# Binder design notes: a universal stress protein

The target is a universal stress protein from *Haladaptatus*; the sequence may be one domain of it.

Target sequence: MYESVLFPTDGSETATQAREHAFSHAAAYDASFHILSVTDTRFYTTSGEEFERETVKSEQVLNETTAAAPEGITVSAVVRDGNPADEIVSYADKQEIDLIIMATHGRKGVDRFLHGSITETVLRTAEQPVLAVRVQNSSE

Starting minibinder, 68 residues: MIVIQLKDKDGNVLQEITVPDDFPPVVVVAFQAKDGSPAITEIDLDPEDKEVYYPGDYRIEVRREPEN

Predicted starting complex, target first:
């Protein structure tokens, strides 16, 4: 039923664990899979070296994520820079995304994930439905 | 499959998400309610029958559908 799913990722271990669930969703519904990595410029008040390093990381995350996609999934991968929550919401609107799936670092059973995080902002402002996947503690 | 529905107080389905049965059991779901307030709640995607959550003036219903 879903035509397009957006997975914003920063390449963290948490995002990588959530990635696999987002892939499973897209595969189950034959959805186009959109990968967005945002180079966060809210905190870059230093030289351009940090921005360049972070942009390279964003590009590497997209390459690795695209390479990990299951066969048969159509992947669109994009790097943006700016405020991550704003870029995620803007991309979803412009690309007519049906569902946003993203990671959250919040602990289960509490509203701590809603305290000023990028995930909280997306949950509160996106026009599309959002699923924020909690990291499993299944390190066996 | 697991069905997640946003409903108004009269039971009308306003929005819907489906996920496969093996999706992670605990997620946060958000729907944009038309009054400008998002309907956000943590949900358990492993309900025995049906679970209903009441964020604000809205309901979010989670149920497992047979795969038959």
């Amino acid at each position: 039923m879903y035509e397009s799913v957006l997975f914003p990722t920063d390449g963290s271990e948490t995002a990588t664990q959530a990635r696999e669930h987002a892939f499973s969703h897209a595969a189950a519904y034959d959805a186009s899979f959109h990968i967005l990595s945002v180079t966060d410029t809210r905190f870059y008040t230093t030289s351009g070296e940090e921005f360049e390093r972070e942009t390279v990381k964003s590009e590497q995350v997209l390459n690795e994520t695209t390479a990990a996609a299951p066969e048969g999934i159509t992947v669109s991968a994009v790097v943006r820079d700016g405020n991550p929550a704003d870029e995620i919401v803007s991309y979803a609107d412009k690309q007519e995304i049906d569902l946003i799936i993203m990671a959250t670092h919040g602990r289960k059973g509490v509203d701590r994930f809603l305290h000023g995080s990028i995930t909280e902002t997306v949950l509160r402002t996106a026009e599309q439905p959002v699923l924020a996947v909690r990291v499993q503690n299944s390190s066996e | 499959m697991i069905v997640i529905q946003l409903k108004d107080k009269d039971g009308n389905v306003l929005q819907e998400i489906t996920v496969p049965d093996d999706f992670p059991p605990v997620v946060v779901v958000a729907f944009q309610a038309k009054d400008g307030s998002p309907a956000i709640t943590e949900i358990d995607l492993d309900p025995e029958d049906k679970e209903v959550y009441y964020p604000g003036d809205y309901r979010i219903e989670v149920r497992r559908e047979p795969e038959n």

All structures and changes in binding reported here are a computational model's predictions; none was observed in an experiment.

## Trial 1: Val19Phe + Pro20Ser

With Val19Phe + Pro20Ser, the binder was expected to bind much less tightly than the starting design. Both residues sit at the end of the binder's second strand, where it turns into a loop. Val19 had packed on the target's His25, and Pro20 had lain against His25, Ala28 and Tyr29. In the model, Phe19 kept His25 and added Leu131, but Ser20 made only slight contact with Ser24 and Tyr29. Phe23 of the binder also lost its packing on His25 and Ile101. A likely reason is that serine, small and polar, could not replace proline's hydrophobic contact. The working design remained the starting one.

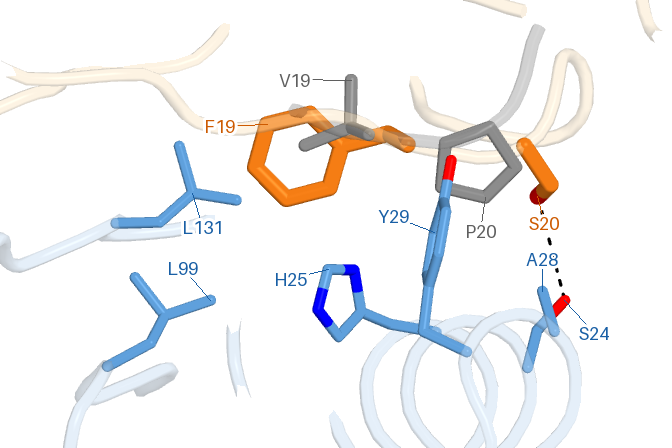
Val19Phe + Pro20Ser, with the old side chains in gray, the new ones in orange and target residues Ser24, His25, Ala28, Tyr29, Leu99 and Leu131 in blue. Here and below, any dashes link polar atoms that lie close in one sampled model; the text counts only contacts that most of the models share.

## Trial 2: Glu16Gln + Glu42Arg

After Glu16Gln + Glu42Arg, the binder was predicted to bind about as before. Glu16, on strand 2, had only grazed the target's Tyr2, and Gln16 made no steady contact. Glu42, on strand 4, had formed a salt bridge with the target's Arg134; Arg42 placed a second positive charge near it. Losing an attraction and gaining a repulsion would ordinarily be expected to cost binding, and the contacts do not explain why the prediction barely moved. Neither edit was carried forward.

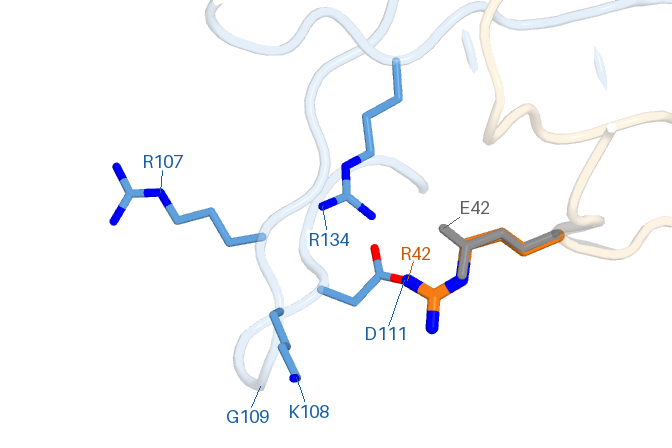
Glu42Arg, with target residues Arg107, Lys108, Gly109, Asp111 and Arg134.

## Trial 3: Ile17Val + Pro24Ala

Were the binder to take on Ile17Val + Pro24Ala, the result would be a predicted improvement in binding. Ile17, on strand 2, had packed on the target's Leu99, Pro129 and Leu131, and the slightly smaller Val17 kept all three. Pro24, in the loop between strands 2 and 3, had packed on His21 and Val133; Ala24 touched them only lightly. Next to it, the backbone of Phe23 gained a hydrogen bond to His21. That new bond may have outweighed the lost packing, though the trial could not separate the two edits. Both were carried forward, so the working design now had Val17 and Ala24.

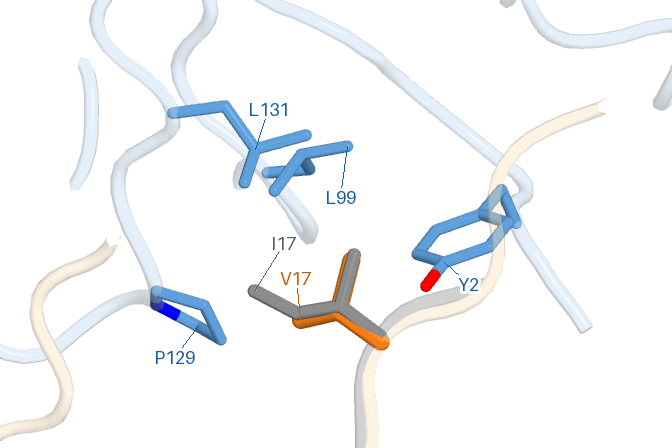
Ile17Val, with target residues Tyr2, Leu99, Pro129 and Leu131.

## Trial 4: Ala24Met + Glu42Ala

With Ala24Met + Glu42Ala, the binder was expected to bind much less tightly than the working design. Met24 reached further than alanine and packed on the target's His21, Val133 and Val135, yet the Phe23 backbone bond to His21 disappeared. On strand 4, Ala42 could not form the salt bridge to Arg134 and made no steady contact. The larger side chain in the loop may have disturbed its neighbor's bond, but the lost salt bridge could also have contributed. The working design was unchanged.

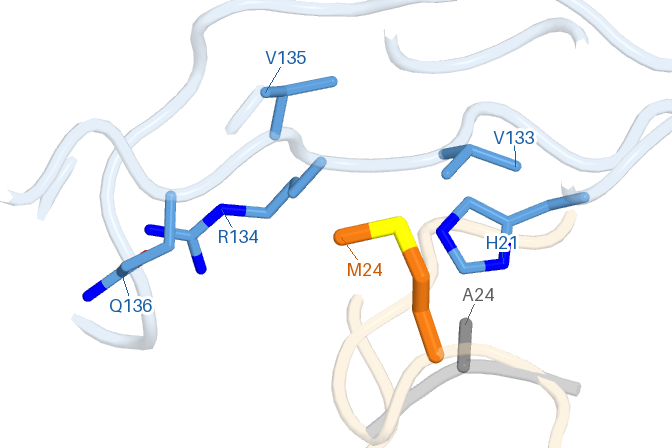
Ala24Met, with target residues His21, Val133, Arg134, Val135 and Gln136.

## Trial 5: Val17Ile + Ala33Ser

After Val17Ile + Ala33Ser, the binder was predicted to bind about as tightly as before. Val17Ile restored the starting residue at that position. Ile17 still packed on the target's Pro129 and Leu131, though not on Leu99 in this model. Position 33, on strand 3, made no steady target contact with either alanine or serine. The backbone bond to His21 passed from Phe23 to Ala24. Isoleucine and valine are similar greasy side chains, which probably accounts for the small effect. The working design kept Val17 and Ala33.

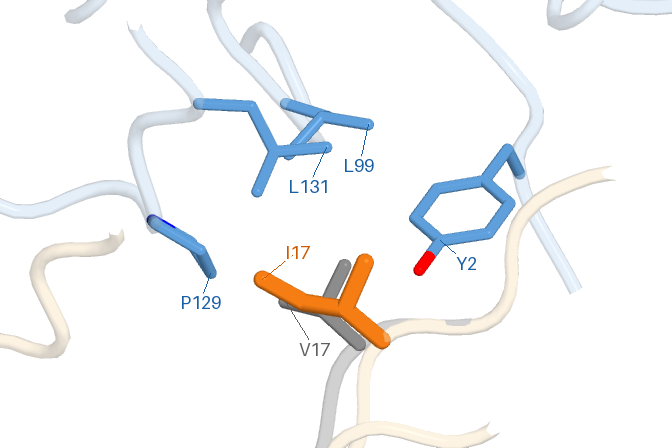
Val17Ile, with target residues Tyr2, Leu99, Pro129 and Leu131.

## Trial 6: Ile4Glu + Val27Glu

Were the binder to take on Ile4Glu + Val27Glu, the result would be a large predicted loss of binding. Ile4, on strand 1, had made slight contact with the target's Leu131, while Val27, on strand 3, had packed on Val133. The model could not place the double variant reliably, so its new contacts cannot be read. Putting negative charges where greasy side chains had faced greasy target residues is a plausible cause. Neither edit was kept.

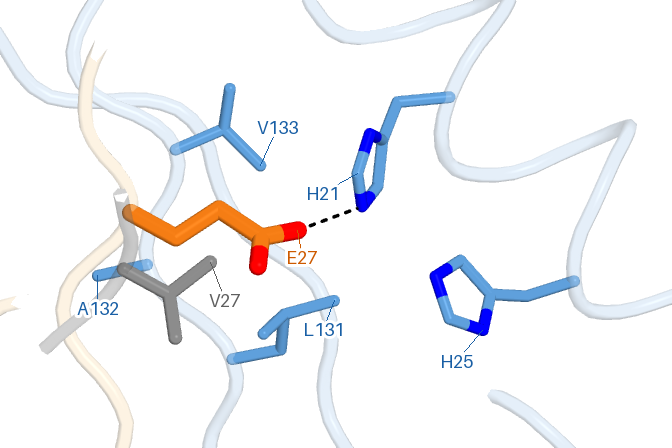
Val27Glu, with target residues His21, His25, Leu131, Ala132 and Val133.

## Trial 7: Ile4Asp + Phe31Gln

With Ile4Asp + Phe31Gln, the binder was expected to bind much less tightly. Ile4 again had only its light touch on the target's Leu131 to lose, whereas Phe31, on strand 3, had packed on Pro129. Once more the model gave no dependable placement for the variant. Both edits swapped a hydrophobic side chain for a polar or charged one, which may be why the prediction fell, but their shares cannot be divided. The working design stood.

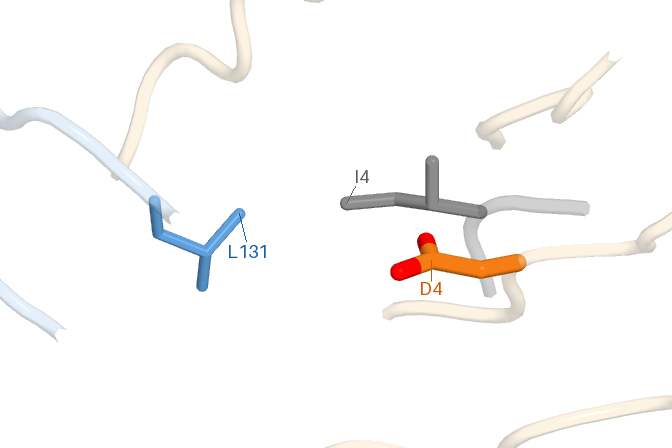
Ile4Asp, with the variant laid onto the earlier design's pose and target residue Leu131 drawn.

## Trial 8: Pro20His + Val28Leu

After Pro20His + Val28Leu, the binder was predicted to bind more loosely than the working design. His20 kept packing on the target's Ala28 and gained a backbone hydrogen bond to Tyr29, but no longer packed on His25. Leu28, on strand 3, kept Leu123 and the backbone pairing with Ala132, and added Val110 and Phe113. Meanwhile Thr18 of the binder lost its bonds to His25 and Tyr29, and Val17 lost Leu131. These losses on strand 2 may have outweighed the gains. Neither edit was carried forward.

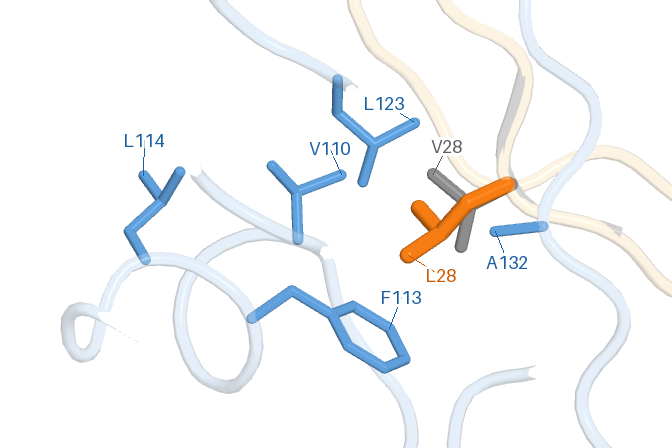
Val28Leu, with target residues Val110, Phe113, Leu114, Leu123 and Ala132.

## Trial 9: Ala24Arg + Val28Phe

Were the binder to take on Ala24Arg + Val28Phe, the result would be a large predicted loss of binding. Arg24 only brushed the target's His21. Phe28 kept its backbone pairing with Ala132 but packed on Gly109, Val110 and Phe113 instead of Leu123. Phe23 lost its backbone bond to His21 and its packing on His25 and Ile101. New contacts from Pro25 to His21 and Val133, and from the Glu42 side chain to the backbone of Gly109, did not rescue the prediction. The two large side chains may have fitted poorly where smaller ones had been. The working design was unchanged.

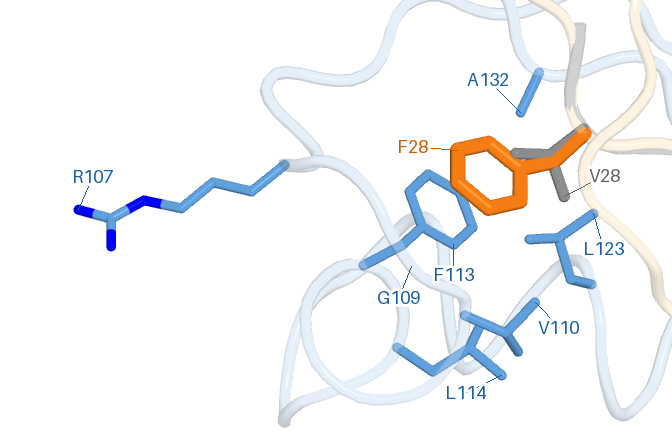
Val28Phe, with target residues Arg107, Gly109, Val110, Phe113, Leu114, Leu123 and Ala132.

## Trial 10: Pro20Asp + Ala24Ser

With Pro20Asp + Ala24Ser, the binder was expected to bind much less tightly. Asp20 exchanged proline's packing on the target's His25, Ala28 and Tyr29 for a hydrogen bond to the target's Ser24. The binder's own new Ser24 packed on His21 and bonded to it through its backbone. Elsewhere, Val17 lost Leu131, Thr18 lost its backbone bond to Tyr2, and Val19 lost His25. A charged side chain probably made a poor substitute for proline's greasy surface, although the serine edit may have played a part. Both edits were dropped.

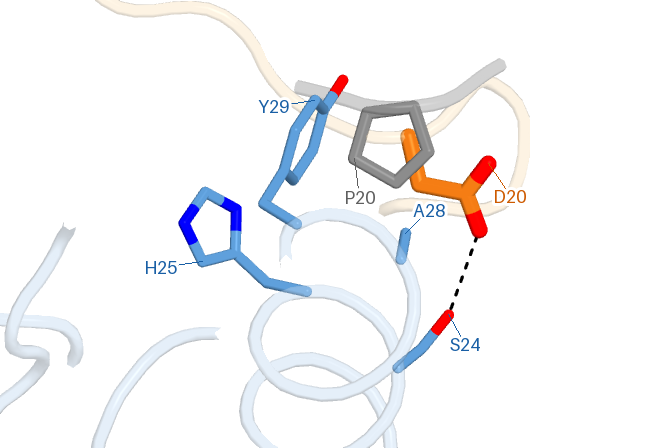
Pro20Asp, with target residues Ser24, His25, Ala28 and Tyr29.

## Trial 11: Val17Ile + Val26Thr

After Val17Ile + Val26Thr, the binder was predicted to bind much as before. Ile17 packed on the target's Leu99, Pro129 and Leu131, just as Val17 had. Val26, at the start of strand 3, had made light contact with Val133 and Arg134, and Thr26 did the same. Similar size at both positions probably explains the unchanged prediction. The working design kept its two valines.

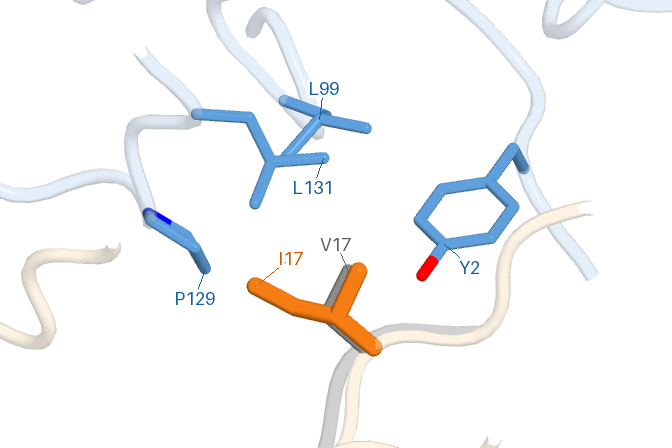
Val17Ile, with target residues Tyr2, Leu99, Pro129 and Leu131.

## Trial 12: Val19Asn + Gln32Ile

Were the binder to take on Val19Asn + Gln32Ile, the result would be a large predicted loss of binding. Val19 had packed on the target's His25 and bonded to Tyr29 through its backbone; Gln32, on strand 3, had packed on Glu127. No reliable placement emerged, so the new contacts are unknown. Polar asparagine in place of greasy valine is one possible cause, but the effect of Gln32Ile cannot be separated from it. The working design still had Val19 and Gln32.

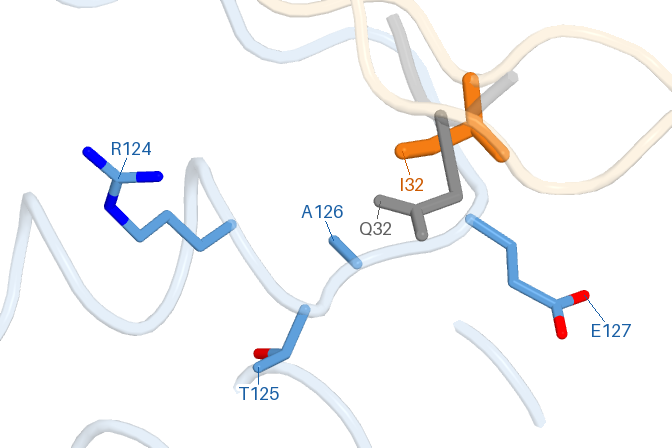
Gln32Ile, with target residues Arg124, Thr125, Ala126 and Glu127.

## Trial 13: Pro20Ala + Glu42Tyr

With Pro20Ala + Glu42Tyr, the binder was expected to bind much less tightly. Ala20 retained only a faint contact with the target's Tyr29. Tyr42 gave up the salt bridge with Arg134 and packed on Val110 and Phe113 instead. Val19 also lost both its packing on His25 and its backbone bond to Tyr29. Alanine is smaller than proline and probably covered less of the target's helix, though the lost salt bridge may have mattered too. Neither edit was adopted.

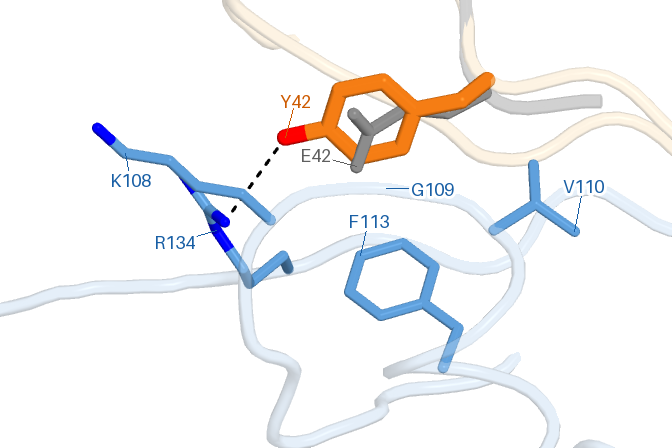
Glu42Tyr, with target residues Lys108, Gly109, Val110, Phe113 and Arg134.

## Trial 14: Gln32Leu + Glu67Asp

After Gln32Leu + Glu67Asp, the binder was predicted to bind more tightly than the working design. Leu32 kept the packing on the target's Glu127 and added Ala126. Residue 67, in a loop near the binder's end, had no steady target contact before or after. Leucine's greasy side chain probably suits Ala126 better than glutamine's polar one, and the contacts point to this edit rather than Glu67Asp, without proving it. Both were carried forward, joining Val17 and Ala24.

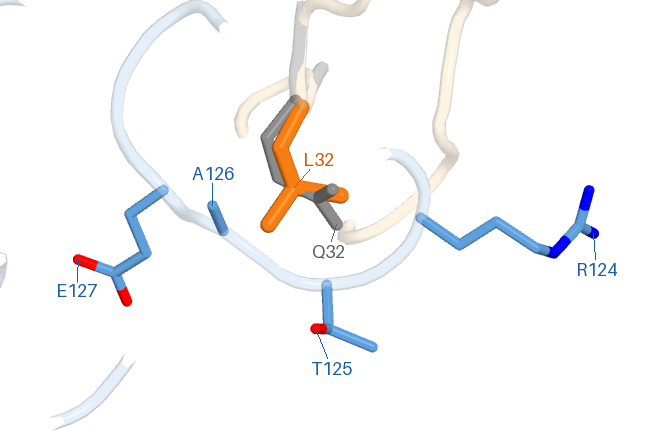
Gln32Leu, with target residues Arg124, Thr125, Ala126 and Glu127.

## Trial 15: Ala30Glu + Leu32Asn

Were the binder to take on Ala30Glu + Leu32Asn, the result would be a large predicted loss of binding. Glu30, in the middle of strand 3, still packed on the target's Leu123 and kept its backbone pairing with Val130. Asn32 held on to Glu127 but lost Ala126. Placing a charge against leucine is a plausible cost that a list of contacts would not reveal, while the loss at position 32 may have added to it. The working design kept Ala30 and Leu32.

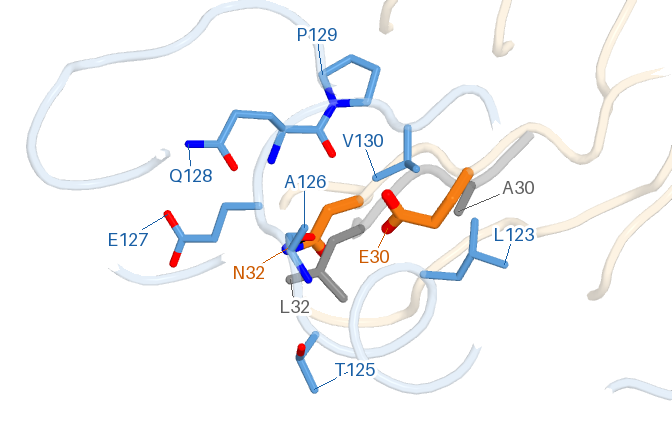
Ala30Glu + Leu32Asn, with target residues Leu123, Thr125, Ala126, Glu127, Gln128, Pro129 and Val130.

## Trial 16: Ala30Met + Glu42Ile

With Ala30Met + Glu42Ile, the binder was expected to bind much less tightly. Ala30 had packed on the target's Leu123 and paired with Val130 through its backbone, and Glu42 had held its salt bridge with Arg134. The model found no trustworthy placement for the variant. Methionine may simply have been too large for alanine's place, but isoleucine also removed a charge partner. Neither edit was kept.

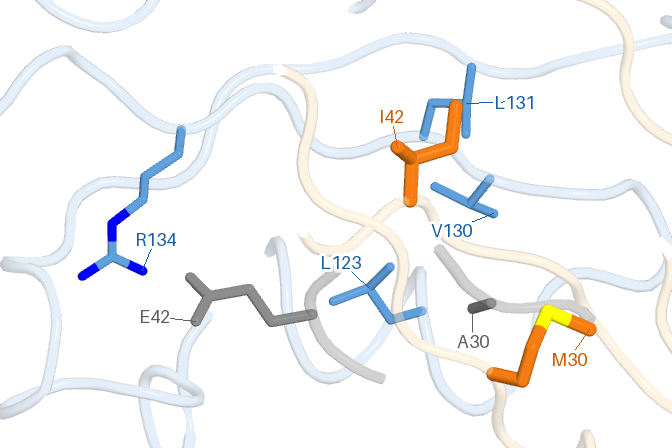
Ala30Met + Glu42Ile, with the variant laid onto the earlier design's pose and target residues Leu123, Val130, Leu131 and Arg134 drawn.

## The final design

The working design after Trial 14 was the best of the series. It combined Ile17Val, Pro24Ala, Gln32Leu and Glu67Asp, and was predicted to bind far more tightly than the start.

Final binder sequence: MIVIQLKDKDGNVLQEVTVPDDFAPVVVVAFLAKDGSPAITEIDLDPEDKEVYYPGDYRIEVRREPDN

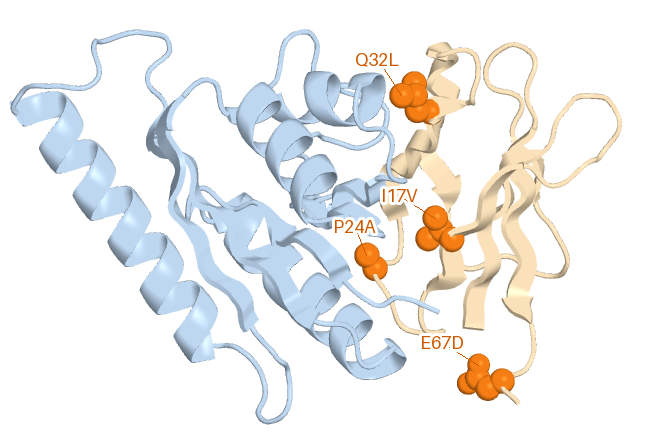
The whole final complex, with the target in pale blue, the binder in pale orange and the side chains that differ from the start as orange spheres.

## What this target wants from a binder

The predictions favor a binder that lays strand 3 along the target strand running from Val130 to Arg134. There, the backbones of Val26, Val28 and Ala30 pair with the target's Arg134, Ala132 and Val130, while Val27, Val29 and Phe31 pack on Val133, Leu131 and Pro129. Greasy side chains look best along this strand, small or medium ones at 28 and 30. Larger ones at those two positions, and charged ones at 27 and 30, came with predicted losses, always alongside another edit. At position 32, leucine is favored for its reach to Ala126 and Glu127.

Strand 2 and the following loop cover the target's helix around His21, His25 and Tyr29. Position 17 accepts valine or isoleucine. Proline is the safest choice at 20: serine, histidine, aspartate and alanine all came with predicted losses, though never alone. Position 24 seems to favor alanine. Since restoring Ile17 changed little in two trials, Pro24Ala is the likelier source of the predicted gain in Trial 3, while methionine, arginine and serine at 24 all appeared in variants predicted to be weaker. Phe23, never edited, packs on His21, His25, Ile101, Leu131 and Val133, and is best left alone.

On strand 4, Glu42 offers a sensible charge partner for Arg134, but its value is uncertain: arginine there, tried with Glu16Gln, left the prediction about unchanged, while the predicted losses with alanine, tyrosine and isoleucine all came with a second edit. Above all, the predictions advise against placing charge on the greasy strand surface, adding bulk where a small residue already fits, or judging an edit only by how many new contacts it makes.